The site on this SET domain-containing protein from Mesorhizobium posed a problem of mixed chemistry. Built largely from loops and helices, it placed aromatic rings, which favor burial, beside charged side chains and backbone groups, which need partners once water is displaced. A 72-residue minibinder had to accommodate both.

The target sequence was: MTFFEALNQRQAPLIFRSQLPSPRATQCPAFSEPHLPVAISQGSAMLLVDVYLDKSPIQGIGVFAKKHIPRGTLVWKLDPRFDRLIEVDTYEGESGPVKGYLDRYSYPDRRNPGYIVFEADDARYMNHADEPNCDVSSPEETYALRDIAPGEELTCDYNHFFDSGFDFLGDRHP

The starting binder sequence was: MVEFLEANDDYAIFRVEDSDGEIFYFKLRRDGKVSPLDNELLSLPFANKQAIVVKKYREEMERFYSEWLASQ

Folding the sequences together gives this model.
């Protein structure tokens, strides 16, 4: 069972299909700039390119290009309708399988130190590389740094999110 | 909780118990880089629990190793 399936077991998750005239809907803090994130959703939450998941030679599950992605392509964009900003206190107070899943698939929000970011789609599986092909220097948008071939794994530099003194490759270097 | 286990001129080894009771073993190198003791723990994907835990306890680990180095 995936974390996505566990989320679907919460009572009233479908209520958040944004149908109710929720008073909280007036709070869209991700709209500090006039962006048009809604125009990009096509049954995939935030990835804007065709990808697939597979076993990764880097580690675990990786994200792979289905088709050629030209250099400079907008690959991913934060979508506050689906991506979750979770308060650190809430995250630290969680227990059971959901805590382990968030431990694995979320990261500190660079814009809001009291929050973690949980990406709602396959982008959450993107692995680290020291020479990545995706630029995550912006907290809200990811661009291809170079042409990415079909079947090539999409990677980013985790040092944008975490302590730069952590060696994500470990002792696998020569 | 940080437990200093061993050290030499090249690195120090720590056992770290996070506030939720999870136990981690880290190697802190002389250059300040930290990794899990064995590479099998590097299979974590995009969000990395070890990196989060290291950020919480880095200063304490560095203090232990610096003190050990100074005592040699």
């Amino acid at each position: 069972m995936t974390f996505f399936e566990a989320l679907n077991q919460r009572q009233a998750p479908l209520i958040f299909r944004s149908q109710l005239p929720s008073p909280r809907a007036t709070q869209c803090p991700a709209f500090s700039e006039p962006h048009l994130p809604v125009a990009i959703s096509q049954g995939s939450a935030m990835l804007l390119v065709d990808v697939y998941l597979d076993k990764s030679p880097i580690q675990g599950i990786g994200v792979f290009a289905k088709k050629h992605i030209p250099r400079g392509t907008l690959v991913w964009k934060l979508d506050p309708r689906f991506d979750r900003l979770i308060e650190v206190d809430t995250y630290e107070g969680e227990s059971g399988p959901v805590k382990g899943y968030l431990d694995r698939y979320s990261y500190p929000d660079r814009r809001n130190p009291g929050y973690i970011v949980f990406e709602a789609d396959d982008a959450r599986y993107m692995n680290h590389a020291d020479e990545p092909n995706c630029d995550v220097s912006s907290p809200e948008e990811t661009y291809a740094l170079r042409d990415i071939a079909p079947g090539e794994e999409l990677t980013c530099d985790y040092n944008h999110f975490f302590d730069s003194g952590f060696d994500f490759l470990g002792d696998r270097h020569p | 909780m940080v437990e200093f286990l061993e050290a030499n001129d090249d690195y120090a080894i720590f056992r770290v118990e996070d506030s939720d009771g999870e136990i981690f073993y880290f190697k802190l190198r002389r250059d300040g880089k930290v990794s899990p003791l064995d590479n099998e723990l590097l299979s974590l994907p995009f969000a990395n629990k070890q990196a989060i835990v290291v950020k919480k306890y880095r200063e304490e680990m560095e203090r232990f190793y610096s003190e050990w180095l100074a005592s040699q």

Nothing was measured: all structures were computed, and every outcome was inferred from them. The starting design had no reliable pose on the target. Each trial changed residues of the best binder so far, called the parent, and was compared with it.

## Trial 1: positions 35 and 48

With Ser35→Ile in the fourth strand and Asn48→Val in the helix, the design scored below the parent, which was kept. Both changes made polar positions hydrophobic, but neither design docked convincingly, so contacts offered no explanation.

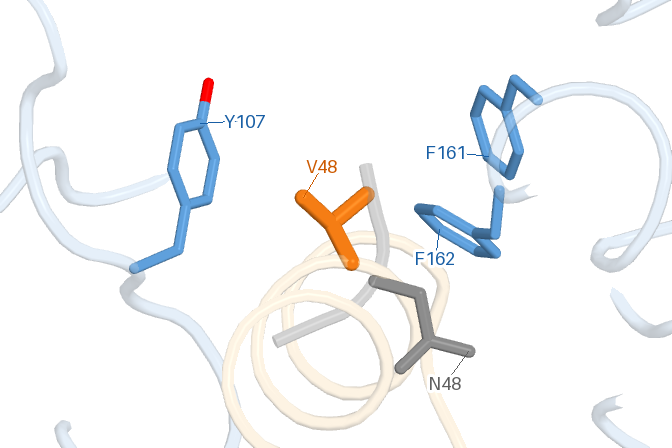
Asn48→Val is shown with target Tyr107, Phe161 and Phe162, the old side chain in gray, the new in orange and target residues in blue. Each close-up shows one of several predicted models, with close polar atoms joined by dashes; the text follows the consensus of the predictions, so the two can differ.

## Trial 2: positions 34, 45, 48 and 52

Val34→Ile in the fourth strand, with Pro45→Glu, Asn48→Tyr and Ile52→Arg in the helix, was predicted to boost binding, and all four were carried forward. A defined pose emerged. Tyr48 lay against target residues Arg104 through Tyr107, Tyr158, Phe161 and Phe162, a largely aromatic surface suited to a broad ring. Arg52 hydrogen-bonded to target Tyr91 and Ser106 and to the Asp103 and Ser106 backbones. Ile34 paired backbone to backbone with target Gly165 and Asp167, while the Glu45 backbone bonded to target Gln59. No single change could claim the credit.

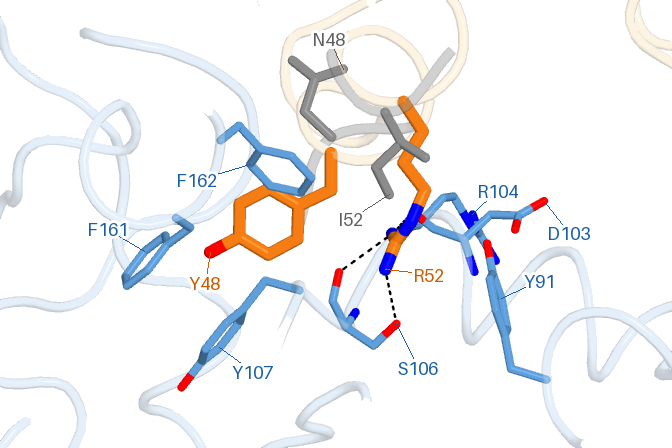
Asn48→Tyr and Ile52→Arg are shown with target Tyr91, Asp103, Ser106, Tyr107 and Phe162.

## Trial 3: positions 44 and 47

The helix changes Leu44→Lys and Ala47→Glu gave a predicted gain and entered the parent. Leu44 had packed and hydrogen-bonded with target Gln59, which lysine only grazed. Glu47 kept alanine's contact with target Phe168 but not Tyr158. These thinner contacts did not explain the gain, though elsewhere binder Asn39 and Leu42 reached target Asp171 and Phe166, respectively.

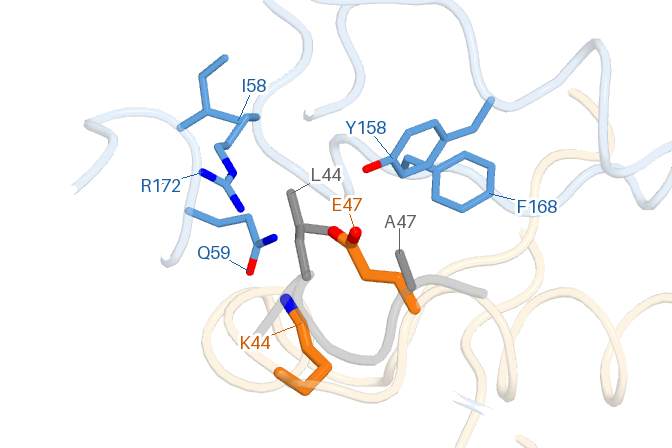
Ala47→Glu and Leu44→Lys are shown with target Gln59, Tyr158 and Phe168.

## Trial 4: positions 48 and 52

Predicted binding was far weaker after Tyr48→Asn and Arg52→Gln, and the parent stood. No reliable pose remained. Asparagine lacked the ring that had covered the target's aromatic patch, and glutamine lacked arginine's reach toward target Tyr91 and Ser106. Either loss could have been responsible.

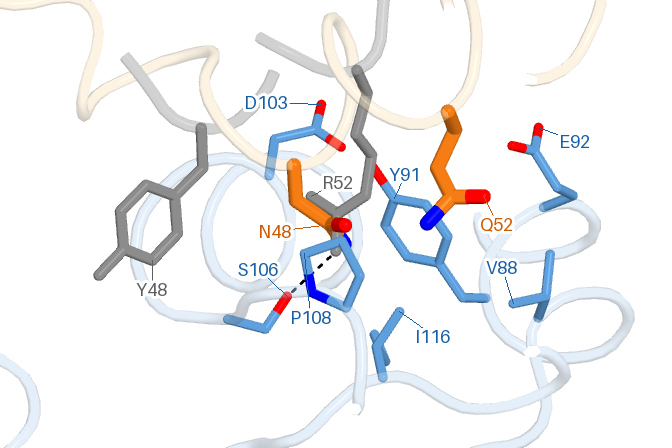
Tyr48→Asn and Arg52→Gln are shown with target Tyr91, Asp103 and Ser106.

## Trial 5: positions 29 and 42

Arg29→Gln in the third strand and Leu42→Ala in the helix were predicted to diminish binding and were dropped. Neutral glutamine lost arginine's salt bridge to target Asp167. Leu42 had rested on target Phe166 and Phe168 through Gly170, whereas alanine only brushed target Asn8. The pose also shifted, making the two effects hard to separate.

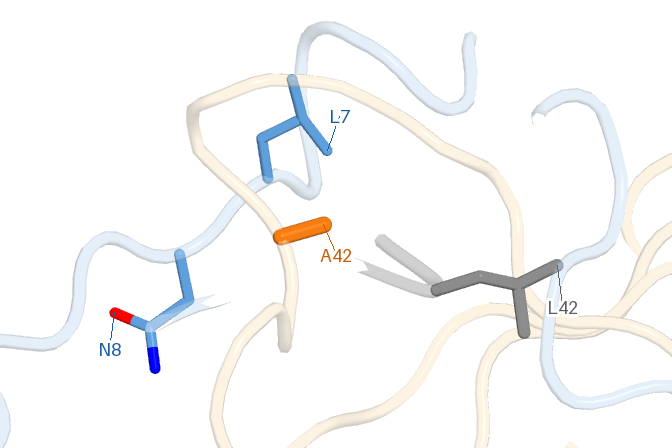
Leu42→Ala is shown with target Leu7 and Asn8, the old binder overlaid on the new pose.

## Trial 6: positions 33, 35, 45 and 48

Combining Lys33→Tyr and Ser35→Arg in the fourth strand with Glu45→Met and Tyr48→Met in the helix brought a large predicted loss, and none was kept. The variant did not dock reliably. In the parent, Lys33 had lain against target Asp167, Ser35 had skimmed the same loop, and Glu45 had formed a salt bridge with target Arg104. Methionine could supply neither that negative charge nor the flat face of Tyr48, both plausible costs.

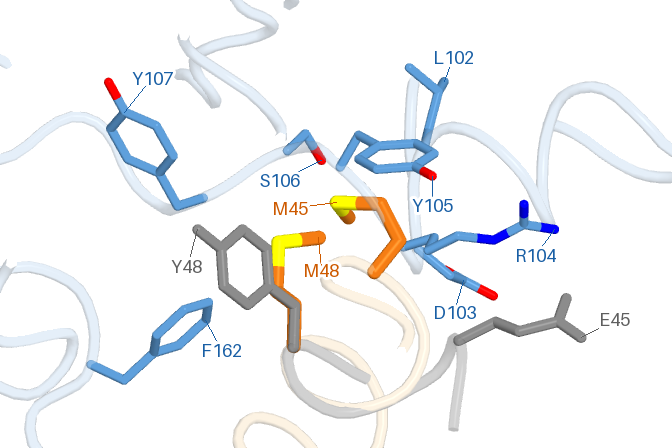
Tyr48→Met and Glu45→Met are shown with target Arg104, Tyr105 and Tyr107, the variant overlaid on the parent's pose.

## Trial 7: positions 29, 42, 51 and 58

A design carrying Arg29→Asn in the third strand and Leu42→Ile, Ala51→Leu and Arg58→Ala in the helix scored far below the parent and was set aside. Its pose was uncertain. Ala51 had fitted against target Phe162, Phe166 and Phe168, where leucine may have been too bulky. The changes also removed the charge paired with target Asp167, reshaped the side chain beside target Leu169, and shortened one that had touched target Ser164.

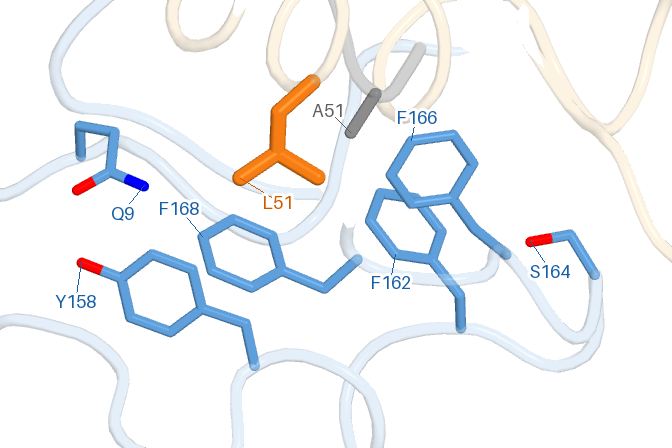
Ala51→Leu is shown with target Phe162, Phe166 and Phe168.

## Trial 8: positions 46 and 55

Phe46→Tyr and Lys55→Gln, both in the helix, yielded what was expected to be a stronger binder, the next parent. Neither ring at position 46 made steady contact. Gln55 gave up lysine's salt bridge with target Asp163, stayed against Ser164 and added packing on Phe162, while binder Asp20 gained a salt bridge with target Lys99. The bridge to Asp163 was apparently dispensable, perhaps because exposed ion pairs compete with water.

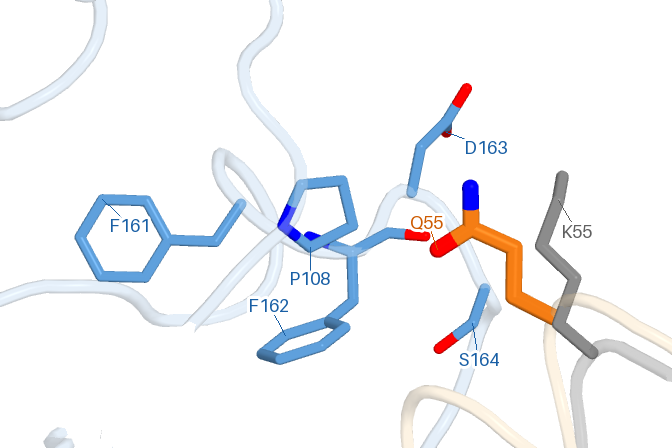
Lys55→Gln is shown with target Phe162, Asp163 and Ser164.

## Trial 9: positions 13 and 36

Ile13→Val in the second strand and Pro36→Leu in the fourth produced a predicted loss, leaving the parent in place. Position 13 had no steady contact in either form, and leucine touched target Phe166 as proline had, so local contacts explained little. Proline's rigidity may have mattered, and elsewhere the bridge from binder Asp20 to target Lys99 disappeared.

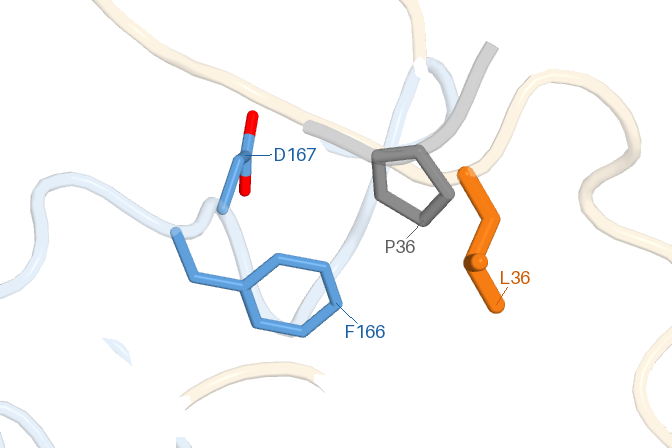
Pro36→Leu is shown with target Phe166 and Asp167.

## Trial 10: positions 34, 42, 48 and 49

Ile34→Val in the fourth strand, together with Leu42→Gln, Tyr48→Phe and Lys49→Gly in the helix, was predicted to diminish binding sharply, and the set was discarded. Val34 retained the backbone pairing, and Phe48 kept most of tyrosine's packing, though not on target Arg104. Gln42 lost hold of the target loop around Phe168. Gly49 preserved a backbone bond to target Asp103 but lost lysine's salt bridge to it, and glycine also tends to destabilize helices. The ring alone evidently could not compensate.

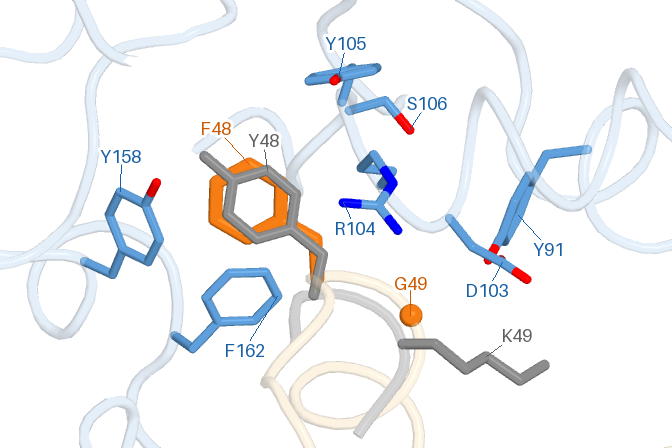
Tyr48→Phe and Lys49→Gly are shown with target Asp103, Arg104, Tyr158 and Phe162.

## Trial 11: positions 48 and 55

The helix variant with Tyr48→Asp and Gln55→Ala was expected to be a much weaker binder and was not pursued. It had no dependable pose. A short carboxylate, costly to strip of water, seemed a poor substitute for the ring against target Tyr105, Tyr107 and Tyr158. Alanine also removed most of the side chain that had met target Phe162 and Ser164.

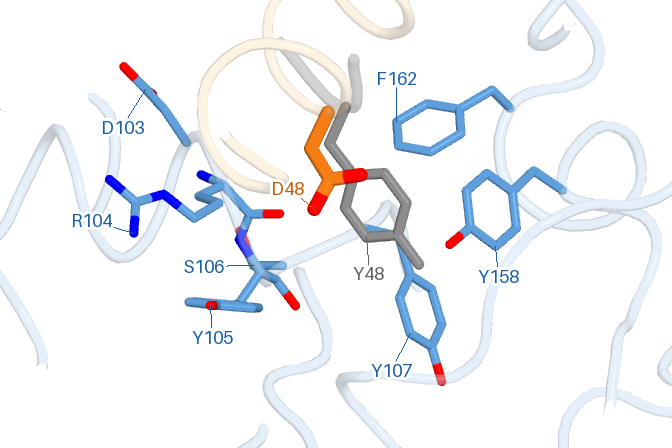
Tyr48→Asp is shown with target Tyr105, Tyr107 and Tyr158, the variant overlaid on the parent's pose.

## Trial 12: positions 50 and 51

After Gln50→Ile and Ala51→Tyr in the helix, the design scored far below the parent, which remained. Docking again became unreliable. Gln50 had rested on target Phe166, and Ala51 on that ring, Phe162 and Phe168. As in trial 7, crowding at position 51 was a plausible cause, although neither trial isolated it.

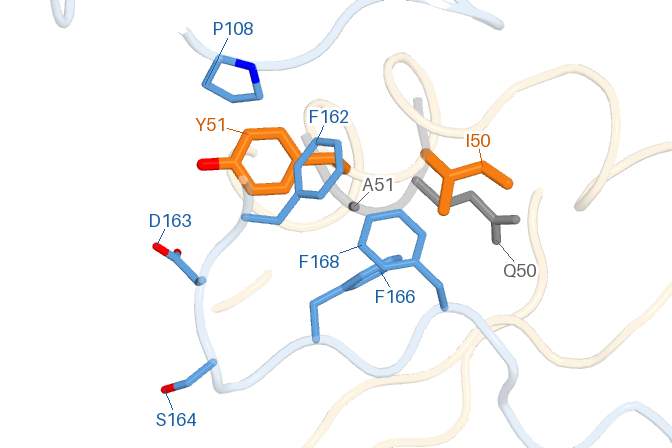
Ala51→Tyr and Gln50→Ile are shown with target Phe162, Phe166 and Phe168.

## Trial 13: positions 13, 39, 42 and 43

Predicted binding was stronger with Ile13→Val in the second strand, Asn39→Thr in a loop, and Leu42→Lys and Ser43→Asp in the helix, and all were adopted. Asn39 had only skirted the target, whereas threonine, with its methyl group, packed on target Leu169 and Pro174. Val13, Lys42 and Asp43 made no steady contacts, so Leu42's loop packing and Ser43's light touch on target Gln59 were lost. Binder Glu47, however, gained packing on target Phe166 and a hydrogen bond to the Leu169 backbone. The loop seemed to be held in another way, making Leu42 dispensable here.

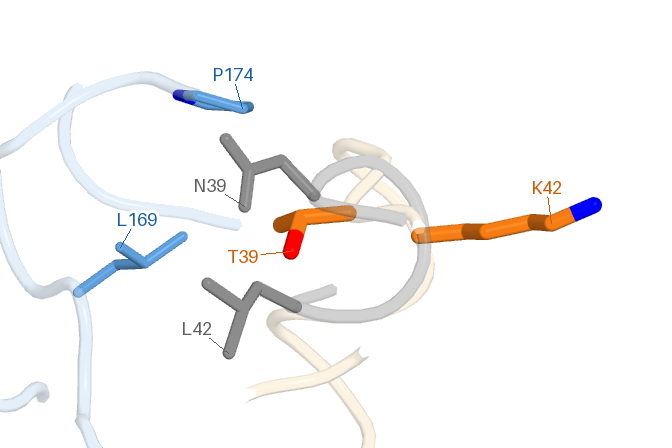
Leu42→Lys and Asn39→Thr are shown with target Leu169 and Pro174, the old binder overlaid on the new pose.

## Trial 14: positions 49 and 52

A large predicted loss followed the helix changes Lys49→Asn and Arg52→Met, so neither was retained. No convincing pose was found. Asparagine could not reproduce lysine's salt bridge with target Asp103, and methionine, though long, could not donate arginine's hydrogen bonds to target Tyr91 and Ser106. This patch appeared to favor positively charged donors.

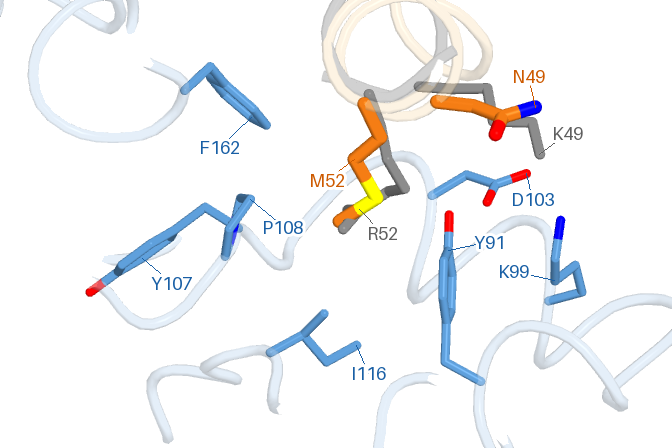
Arg52→Met and Lys49→Asn are shown with target Tyr91, Lys99 and Asp103.

## Trial 15: positions 29, 47, 63 and 68

Arg29→Asn in the third strand, plus Glu47→Gln, Arg63→Lys and Trp68→Phe in the helix, left predicted binding much weaker, and the parent was kept. Asn29 lost the salt bridge to target Asp167. Gln47 stayed on target Phe168 but left Phe166, and bonded to the backbone of Phe168 instead of Leu169. Positions 63 and 68 had no steady contacts before or after. Every replacement of Arg29 had now accompanied a predicted loss, suggesting that its charge mattered.

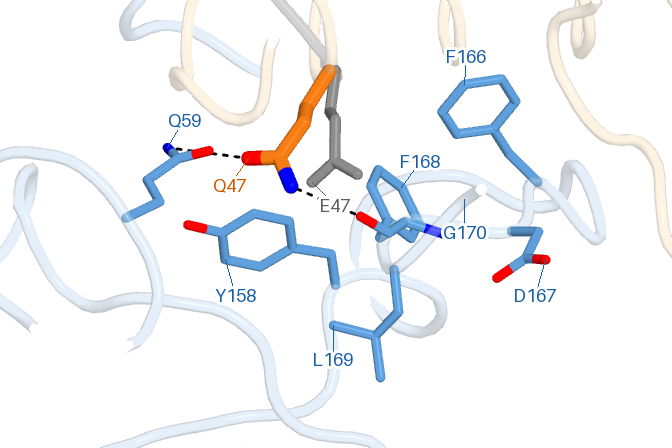
Glu47→Gln is shown with target Phe166, Phe168 and Leu169.

## Trial 16: positions 22, 44, 47 and 48

With Glu22→Lys in the third strand and Lys44→Phe, Glu47→Gln and Tyr48→Leu in the helix, the variant scored far below the parent and was abandoned. It lacked a reliable pose, although Lys22 removed a negative charge near target Asp103. By now Lys44 had been hydrogen-bonding to the target backbone at Ile58 and Gly170, which a phenyl ring could not do. Glu47's hold on the target loop may also have suffered, and leucine offered hydrophobicity without Tyr48's aromatic face.

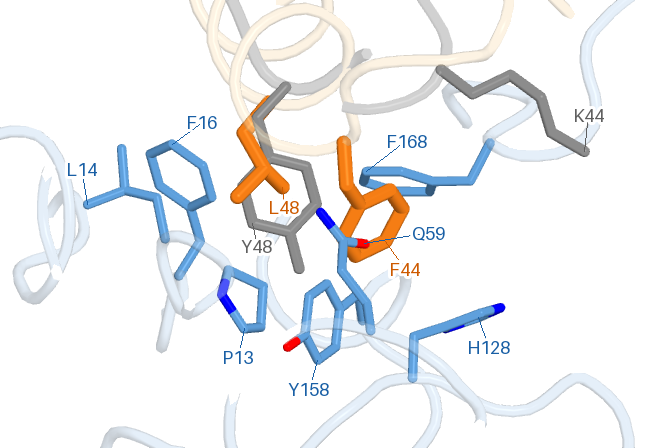
Tyr48→Leu and Lys44→Phe are shown with target Gln59, Tyr158 and Phe168.

## Trial 17: positions 19 and 62

Ser19→Arg in a loop and Glu62→Asp in the helix scored above the parent and were kept. Neither old residue had made steady contact, nor did Asp62, and Arg19 only grazed target Glu92. Charge attraction may have helped, but the contacts did not clearly explain the predicted gain.

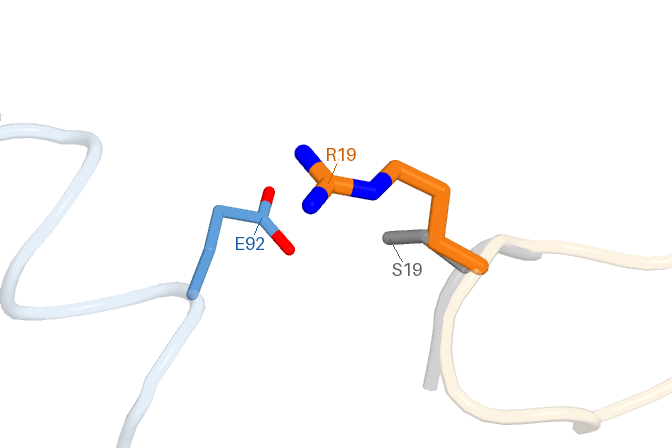
Ser19→Arg is shown with target Glu92.

## The final design and its site

The best design combined the changes from trials 2, 3, 8, 13 and 17. It had a confidently modelled interface and scored far above the start.

Its sequence was: MVEFLEANDDYAVFRVEDRDGEIFYFKLRRDGKISPLDTELKDKEYEYKQARVVQKYREEMDRFYSEWLASQ

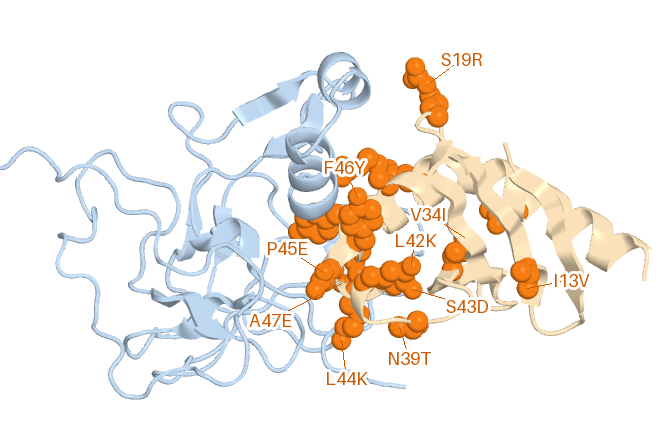
The final complex is shown with the target in pale blue, the binder in pale orange and side chains differing from the start as orange spheres.

The predictions favored an aromatic core bordered by matched polar groups, although grouped changes left individual contributions uncertain. The binder's helix carried most of the interface, with tyrosine at 48 against the target's aromatic patch, small alanine at 51 against its phenylalanines, and arginine at 52 donating hydrogen bonds to target Tyr91 and Ser106. Around these, binder Glu45, Lys49 and Arg29 paired with target Arg104, Asp103 and Asp167, respectively. The target loop from Gly165 to Gly170 was held by backbone pairing at binder position 34, packing from Pro36 and Thr39, and hydrogen bonds from Lys44 and Glu47.

The predictions argued against losing the ring at 48, enlarging position 51, or removing the positive charge at 29, 49 or 52. Leucine at 42 and lysine at 55 could be spared, and the favored designs kept polar partners wherever the target offered them around that aromatic core.